Client: A tryptophan sits in a helix at the site on my target, L-dopachrome isomerase from Thoracicalcarea, and my antibody Fv faces it.

The target sequence: MPVLEIDTNVPQEKITPEVVQNLTKLLSEMLGLGLEWFPVVFRPNPLMMWGGTSEPCAVCRLTSVNNIDEEANRKHTEKLFNFMKEHLGIPGNRMYILYTSPSADDVGHKGVLISDLRKAK

The starting Fv: VH: EVQLQQSGAELVKPGASVKLSCTASGFTDTDYALHWVKQRPEQGLEWIGRIYPSIGITKYDPKFQGKATITADTSSNSAYLQLSSLTSEDTAVYYCSRLAQISPDDYWGQGTLVTVSA VL: DIQMTQSPSSLSASLGGKVTITCKASQDISKLLAWYQHKPGKGPRLLIHYASYLGPGIPSRFSGSGSGRDYSFSISNLEPEDIATYYCLQLTVTVTFGGGTKLEIK

Co-folded model of the target and the binder:
């Protein structure tokens, strides 16, 4: 159960459906889960600044029950920073990625907890 | 009821092509992967590839690159497996499947026998 | 590409006994592993998914465990209907079946 949320001052017209689909594919490969598990949320915000300037910047949040730890996050960081620079022109010194790993008991999906989805009915 | 209904058995000649179909019914979601699996007697199970029918994105096992083409038609809730340049090694039962990953959502079609015979 | 090494390739055991089958992945698959039963003339049947969770209608004498690269599957209190071939399967962005284990009961 991963979620990627991106707050950025990059204009909405640069965040095309193709960019979002390619990012979803990248996340699927990074975390080893099917595409159906990945909501990707972009929040364009022209008021966002970094260091008091409006040059391209972002704050990203990757939340997942699994595959969030120090070793995995180094690999995620490399791939996501490369993606953000290549596709959206956001340099690494103007971006954070915040990683969070809730338990399967802390996430609901399909009207039940993720811990319940693993069990047969 | 959730079902994966596959097309009927095929008897084909070497060098020809065949296109198998798999139609989904009873699914309440549209963003799932549909997989194709080959079963030969005494050879076990082999994954061919999969498609996300809603967006057309595919992935193949390298052994089936150039042999298999997976497509989908969202208007008919169907996916297709095309096999080209058929040989006796392609004689098998072919399954379509939605495979369990996190949840136990595991569904298999009834299988389609393809027989390649001169 | 992820390789799955399943052991043993065949087993013979007594009714009421217990067997254990193992699979080793070439890389960490984060418990994204399933166990299937396959009988001639029938489609594969899900026994275990996510390494340790029973499939629908599967009795508790079937069990699975493991993490990372190393996974095992056991059948206790063997019954005649357990004669089959058993496969592990990893499902990440690709799918790889193990080579299979033929189970015979004497």

What surrounds that tryptophan?

Consultant: It is W37, at the end of an exposed stretch that includes G32, L33, G34, L35 and E36. The site also takes in K25 and E29 on a helix, N66 and N67 in a loop, and a basic region around K110, R118 and K119. All structures and changes in binding here come from computation, not experiment. Numbering runs sequentially along each chain. Antibody residues carry VH or VL, and the rest are the target's.

Client: Would VL G55→V be a step backward?

Consultant: Yes, predicted binding worsens. This CDR-L2 glycine only grazes A120, and valine makes no lasting target contact. VH I102 gains M1, but VH D31 loses E36 and the salt bridge from VH D105 to K110 goes. A branched side chain may strain a loop suited to glycine.

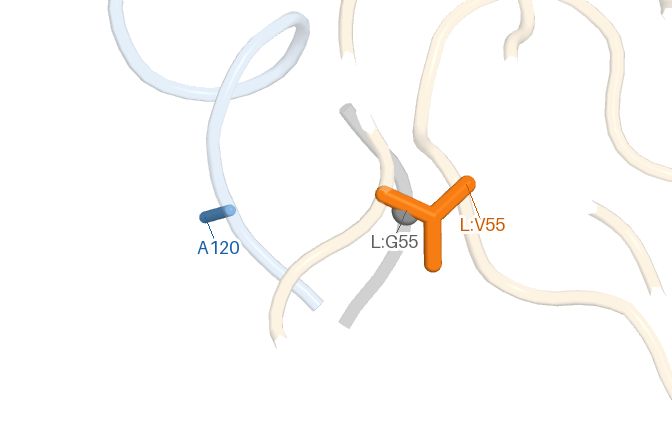
VL G55→V near A120, with the old side chain gray, the new one orange and target residues blue. Here and below, any dashes link polar atoms that lie close in one sampled model; the text follows the consensus of the predictions, so the two can differ.

Client: Choose one label for VH Y52→L with VL Y50→F and VL L54→A: beneficial, detrimental or neutral.

Consultant: Detrimental, by a large predicted margin. VH Y52, in CDR-H2, rests against G34 and L35 and hydrogen-bonds to E36 and the L35 backbone. In CDR-L2, VL Y50 hydrogen-bonds to N66 and R118, while VL L54 skims A120. The variant has no reliable binding geometry. Both tyrosine hydroxyls are gone, but no single mutation can be blamed.

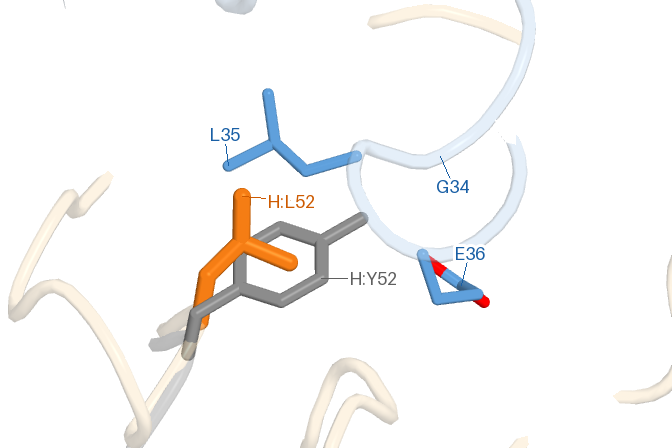
VH Y52→L beside G34, L35 and E36, with the variant laid onto the earlier design's pose.

Client: Does VH Y52→V alone improve complementarity?

Consultant: No, predicted binding is far worse, and the Fv cannot be placed with confidence. Valine is probably too short to cover G34 and L35 as the ring does, and its side chain cannot hydrogen-bond.

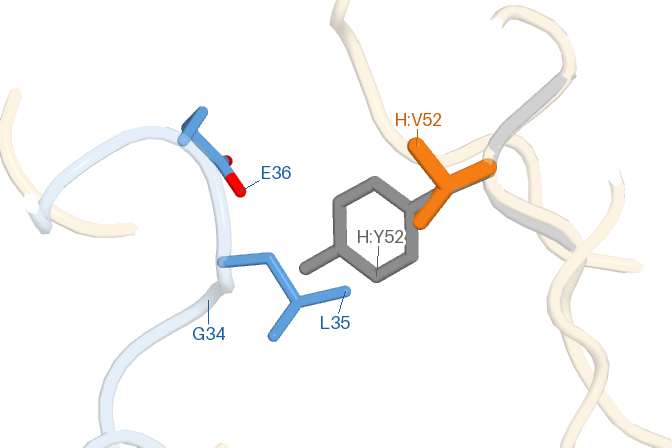
VH Y52→V beside G34, L35 and E36, with the variant overlaid on the earlier design's pose.

Client: What is the net effect of VH P104→R?

Consultant: A net loss in predicted binding. The CDR-H3 proline lies against K119 and A120. Arginine hydrogen-bonds to the backbone of D116, L117 and K119, but brings its positive charge close to K121. VL Y50 also loses its hydrogen bond to R118. Repulsion and a less rigid loop may outweigh the new bonds.

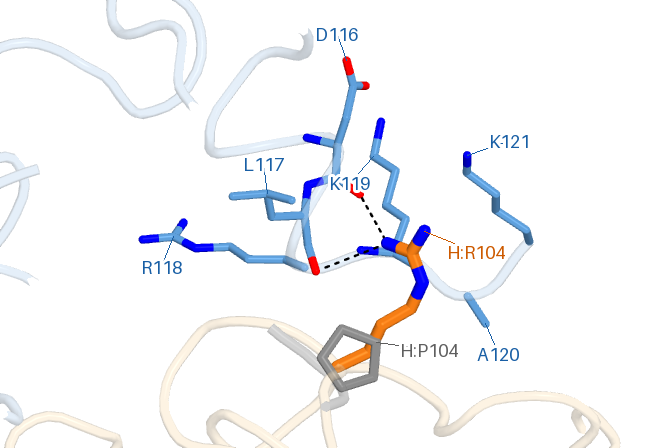
VH P104→R with target residues D116 through K121.

Client: Evaluate VL P56→T: better binder, worse or equivalent?

Consultant: A better binder, as modelled, and it becomes the current lead. The proline, at the end of CDR-L2, presses against A120, which threonine only brushes. VL L32 gains G32, while VH I102 loses L33, VH D105 its salt bridge to K110, and VL Y50 its hydrogen bond to R118. These contacts do not explain the gain.

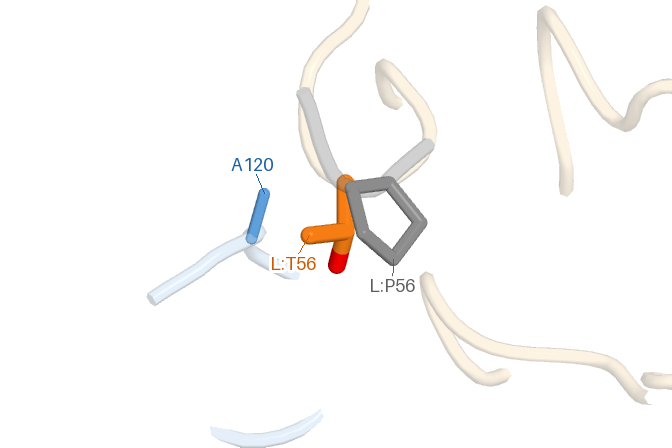
VL P56→T next to A120.

Client: Is VH Y52→F an upgrade over the current lead?

Consultant: No, it is a large predicted downgrade, with no trustworthy pose. Phenylalanine keeps the ring that covers G34 and L35 and lacks only the hydroxyl. That suggests hydrogen bonding to the L35 backbone or E36 helps fix the Fv in place.

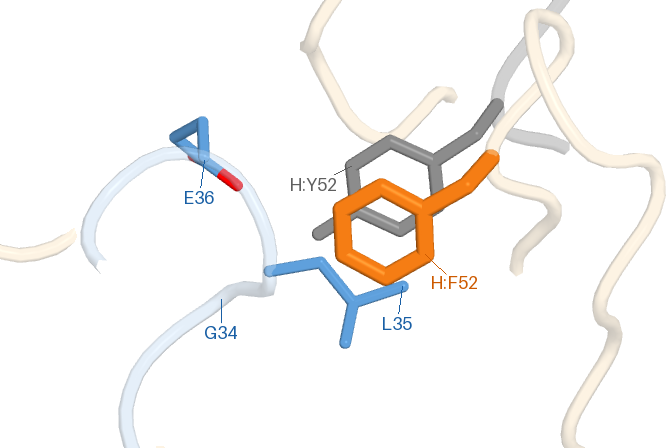
VH Y52→F with G34, L35 and E36.

Client: Would combining VH Y52→T, VL Y53→H and VL T92→E set the binder back?

Consultant: Yes, predicted binding worsens greatly. In the current lead, VL Y53 of CDR-L2 lies along R118 and K119, and VL T92 of CDR-L3 meets G32. The variant has no dependable pose to compare. Threonine at VH 52 offers a hydroxyl, probably without tyrosine's reach, though the other mutations may contribute too.

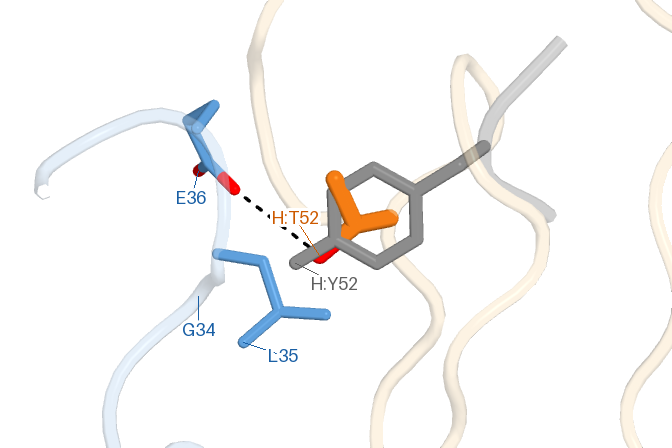
VH Y52→T with G34, L35 and E36.

Client: Which label fits VL L32→W: beneficial, detrimental or neutral?

Consultant: Strongly detrimental, by prediction. The CDR-L1 leucine fits against G32 and L33. Tryptophan keeps L33 and reaches N66, but gives up G32, as does VL V93. The larger ring may hold the light chain away from this loop.

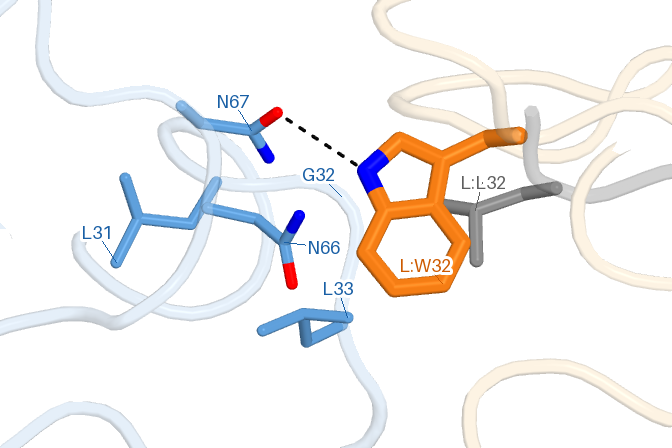
VL L32→W with L31, G32, L33, N66 and N67.

Client: Does VH S103→E improve the fit to the target?

Consultant: Yes, predicted binding improves, and this is now the current lead. The CDR-H3 serine makes only marginal contact with L117. Glutamate extends against W37 and L117 and forms a salt bridge with K110, although VL V93 loses G32. It probably suits the spot because its methylenes meet nonpolar surface while its tip pairs with the lysine.

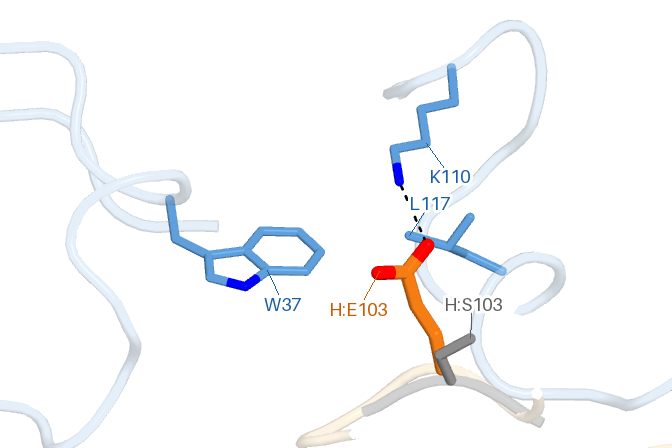
VH S103→E with W37, K110 and L117.

Client: What does VH I57→T do to binding overall?

Consultant: No net effect is predicted, so the current lead stays. Isoleucine and threonine both touch K25 from CDR-H2, and that contact appears to tolerate a smaller, more polar side chain.

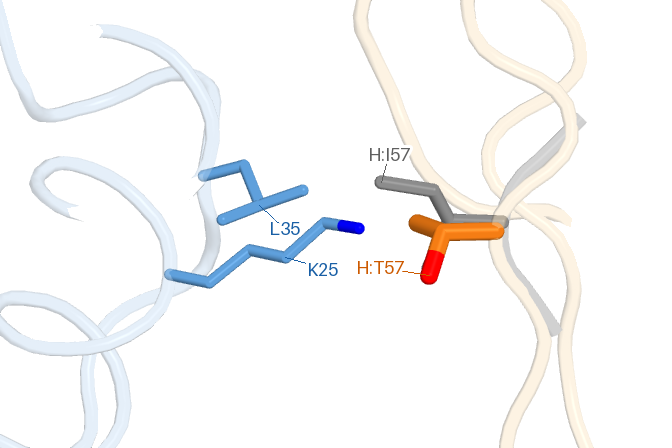
VH I57→T with K25 and L35.

Client: How do you rate VH P104→Q with VL Y53→Q and VL G55→A: better, worse or equivalent?

Consultant: A far worse binder in the prediction, with no settled pose. All the original residues face the target's tail: VH P104 at K119 and A120, VL Y53 at R118 and K119, and VL G55 faintly at A120. Losing the proline and aromatic rings could remove support there, but the effects cannot be separated.

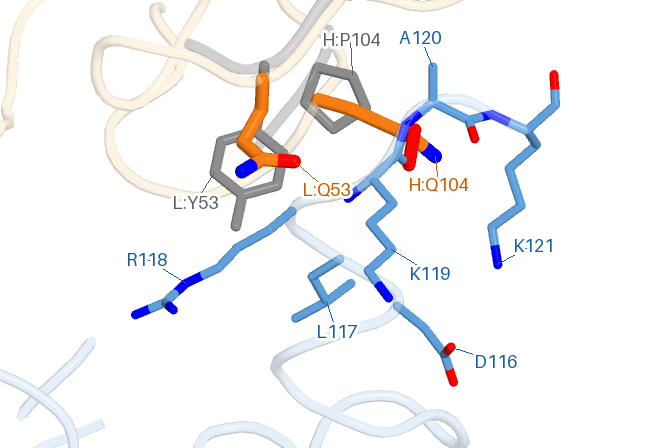
VH P104→Q and VL Y53→Q with target residues D116 through K121.

Client: Is VL L54→V an upgrade?

Consultant: No, a predicted downgrade. Both side chains are at the very edge of contact with A120. VH I102 regains L33, while VH E103 loses W37. Any effect is probably indirect, perhaps through the shape of CDR-L2.

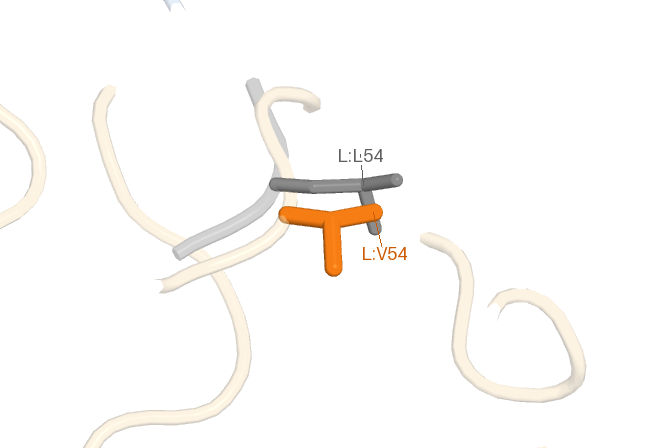
VL L54→V, with no target residue close enough to be drawn.

Client: Would VH L34→M, VH I57→W and VL V93→P together be a step backward?

Consultant: No, a predicted step forward, and all carry into the current lead. VH 34, in CDR-H1, makes no persistent target contact either way, and VL 93, in CDR-L3, touches E29 before and after. At VH 57, tryptophan spans K25, E29 and L35, where isoleucine reaches only K25. VH I55 gains Q21 and L35, and VH K59 forms a salt bridge with E29, while VH Y52 loses its hydrogen bond to E36. Broader coverage of the helix is a plausible cause, but no variant isolates the tryptophan.

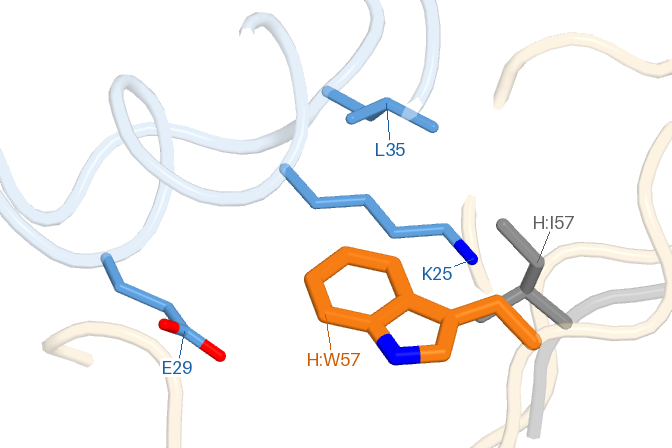
VH I57→W with K25, E29 and L35.

Client: Beneficial, detrimental or neutral: VH Y52→V with VH I102→Y and VL T92→Q?

Consultant: Detrimental, with a large predicted loss. Valine keeps contact with L35 but loses G34 and the backbone hydrogen bond. In CDR-H3, VH Y102 keeps W37, trades M1 for L33 and hydrogen-bonds to N66. VL Q92 goes from threonine's light touch on G32 to contacting L31 and G32 and hydrogen-bonding to the M30 backbone. VL Y53 also loses K119. VH Y52→V is the likeliest cause, since it is so damaging alone.

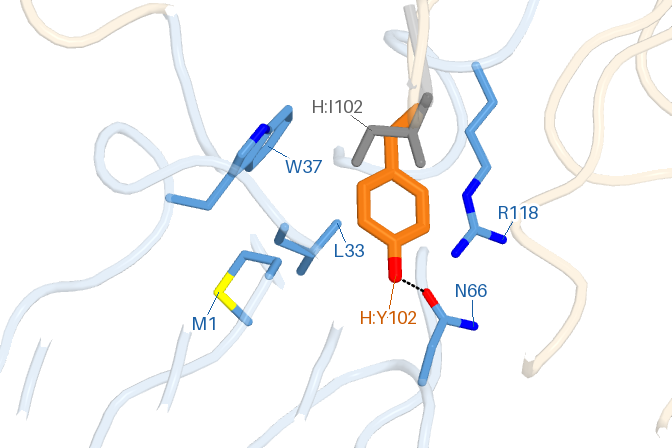
VH I102→Y with M1, L33, W37, N66 and R118.

Client: Which design comes out best overall?

Consultant: The one with VH L34→M, VH I57→W, VH S103→E, VL P56→T and VL V93→P. It is predicted to bind far better than the start, with a confidently modelled interface.

Its sequence: VH: EVQLQQSGAELVKPGASVKLSCTASGFTDTDYAMHWVKQRPEQGLEWIGRIYPSIGWTKYDPKFQGKATITADTSSNSAYLQLSSLTSEDTAVYYCSRLAQIEPDDYWGQGTLVTVSA VL: DIQMTQSPSSLSASLGGKVTITCKASQDISKLLAWYQHKPGKGPRLLIHYASYLGTGIPSRFSGSGSGRDYSFSISNLEPEDIATYYCLQLTPTVTFGGGTKLEIK

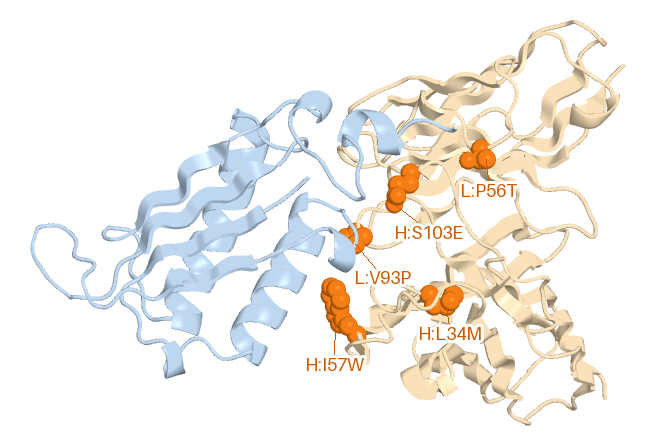
The whole final complex, with the target pale blue, the binder pale orange and side chains that differ from the start as orange spheres.

Client: So what does this target want from a binder?

Consultant: The predictions favor tyrosine at VH 52, covering G34 and L35 and hydrogen-bonding to the L35 backbone. Its bond to E36 appears dispensable. They favor glutamate at VH 103, against W37 and paired with K110, and leucine over tryptophan at VL 32. The best design also sets VH W57 and VH K59 against the helix at E29, with VH Q101 bonding to the G32 and G34 backbone and VH I102 against W37.

Along the basic tail, it keeps VH P104, VL H49, VL Y50 and VL Y53, and threonine is favored over proline at VL 56. The predictions argue against replacing VH Y52, putting arginine at VH 104 near K121, or placing valine at VL 54 or VL 55.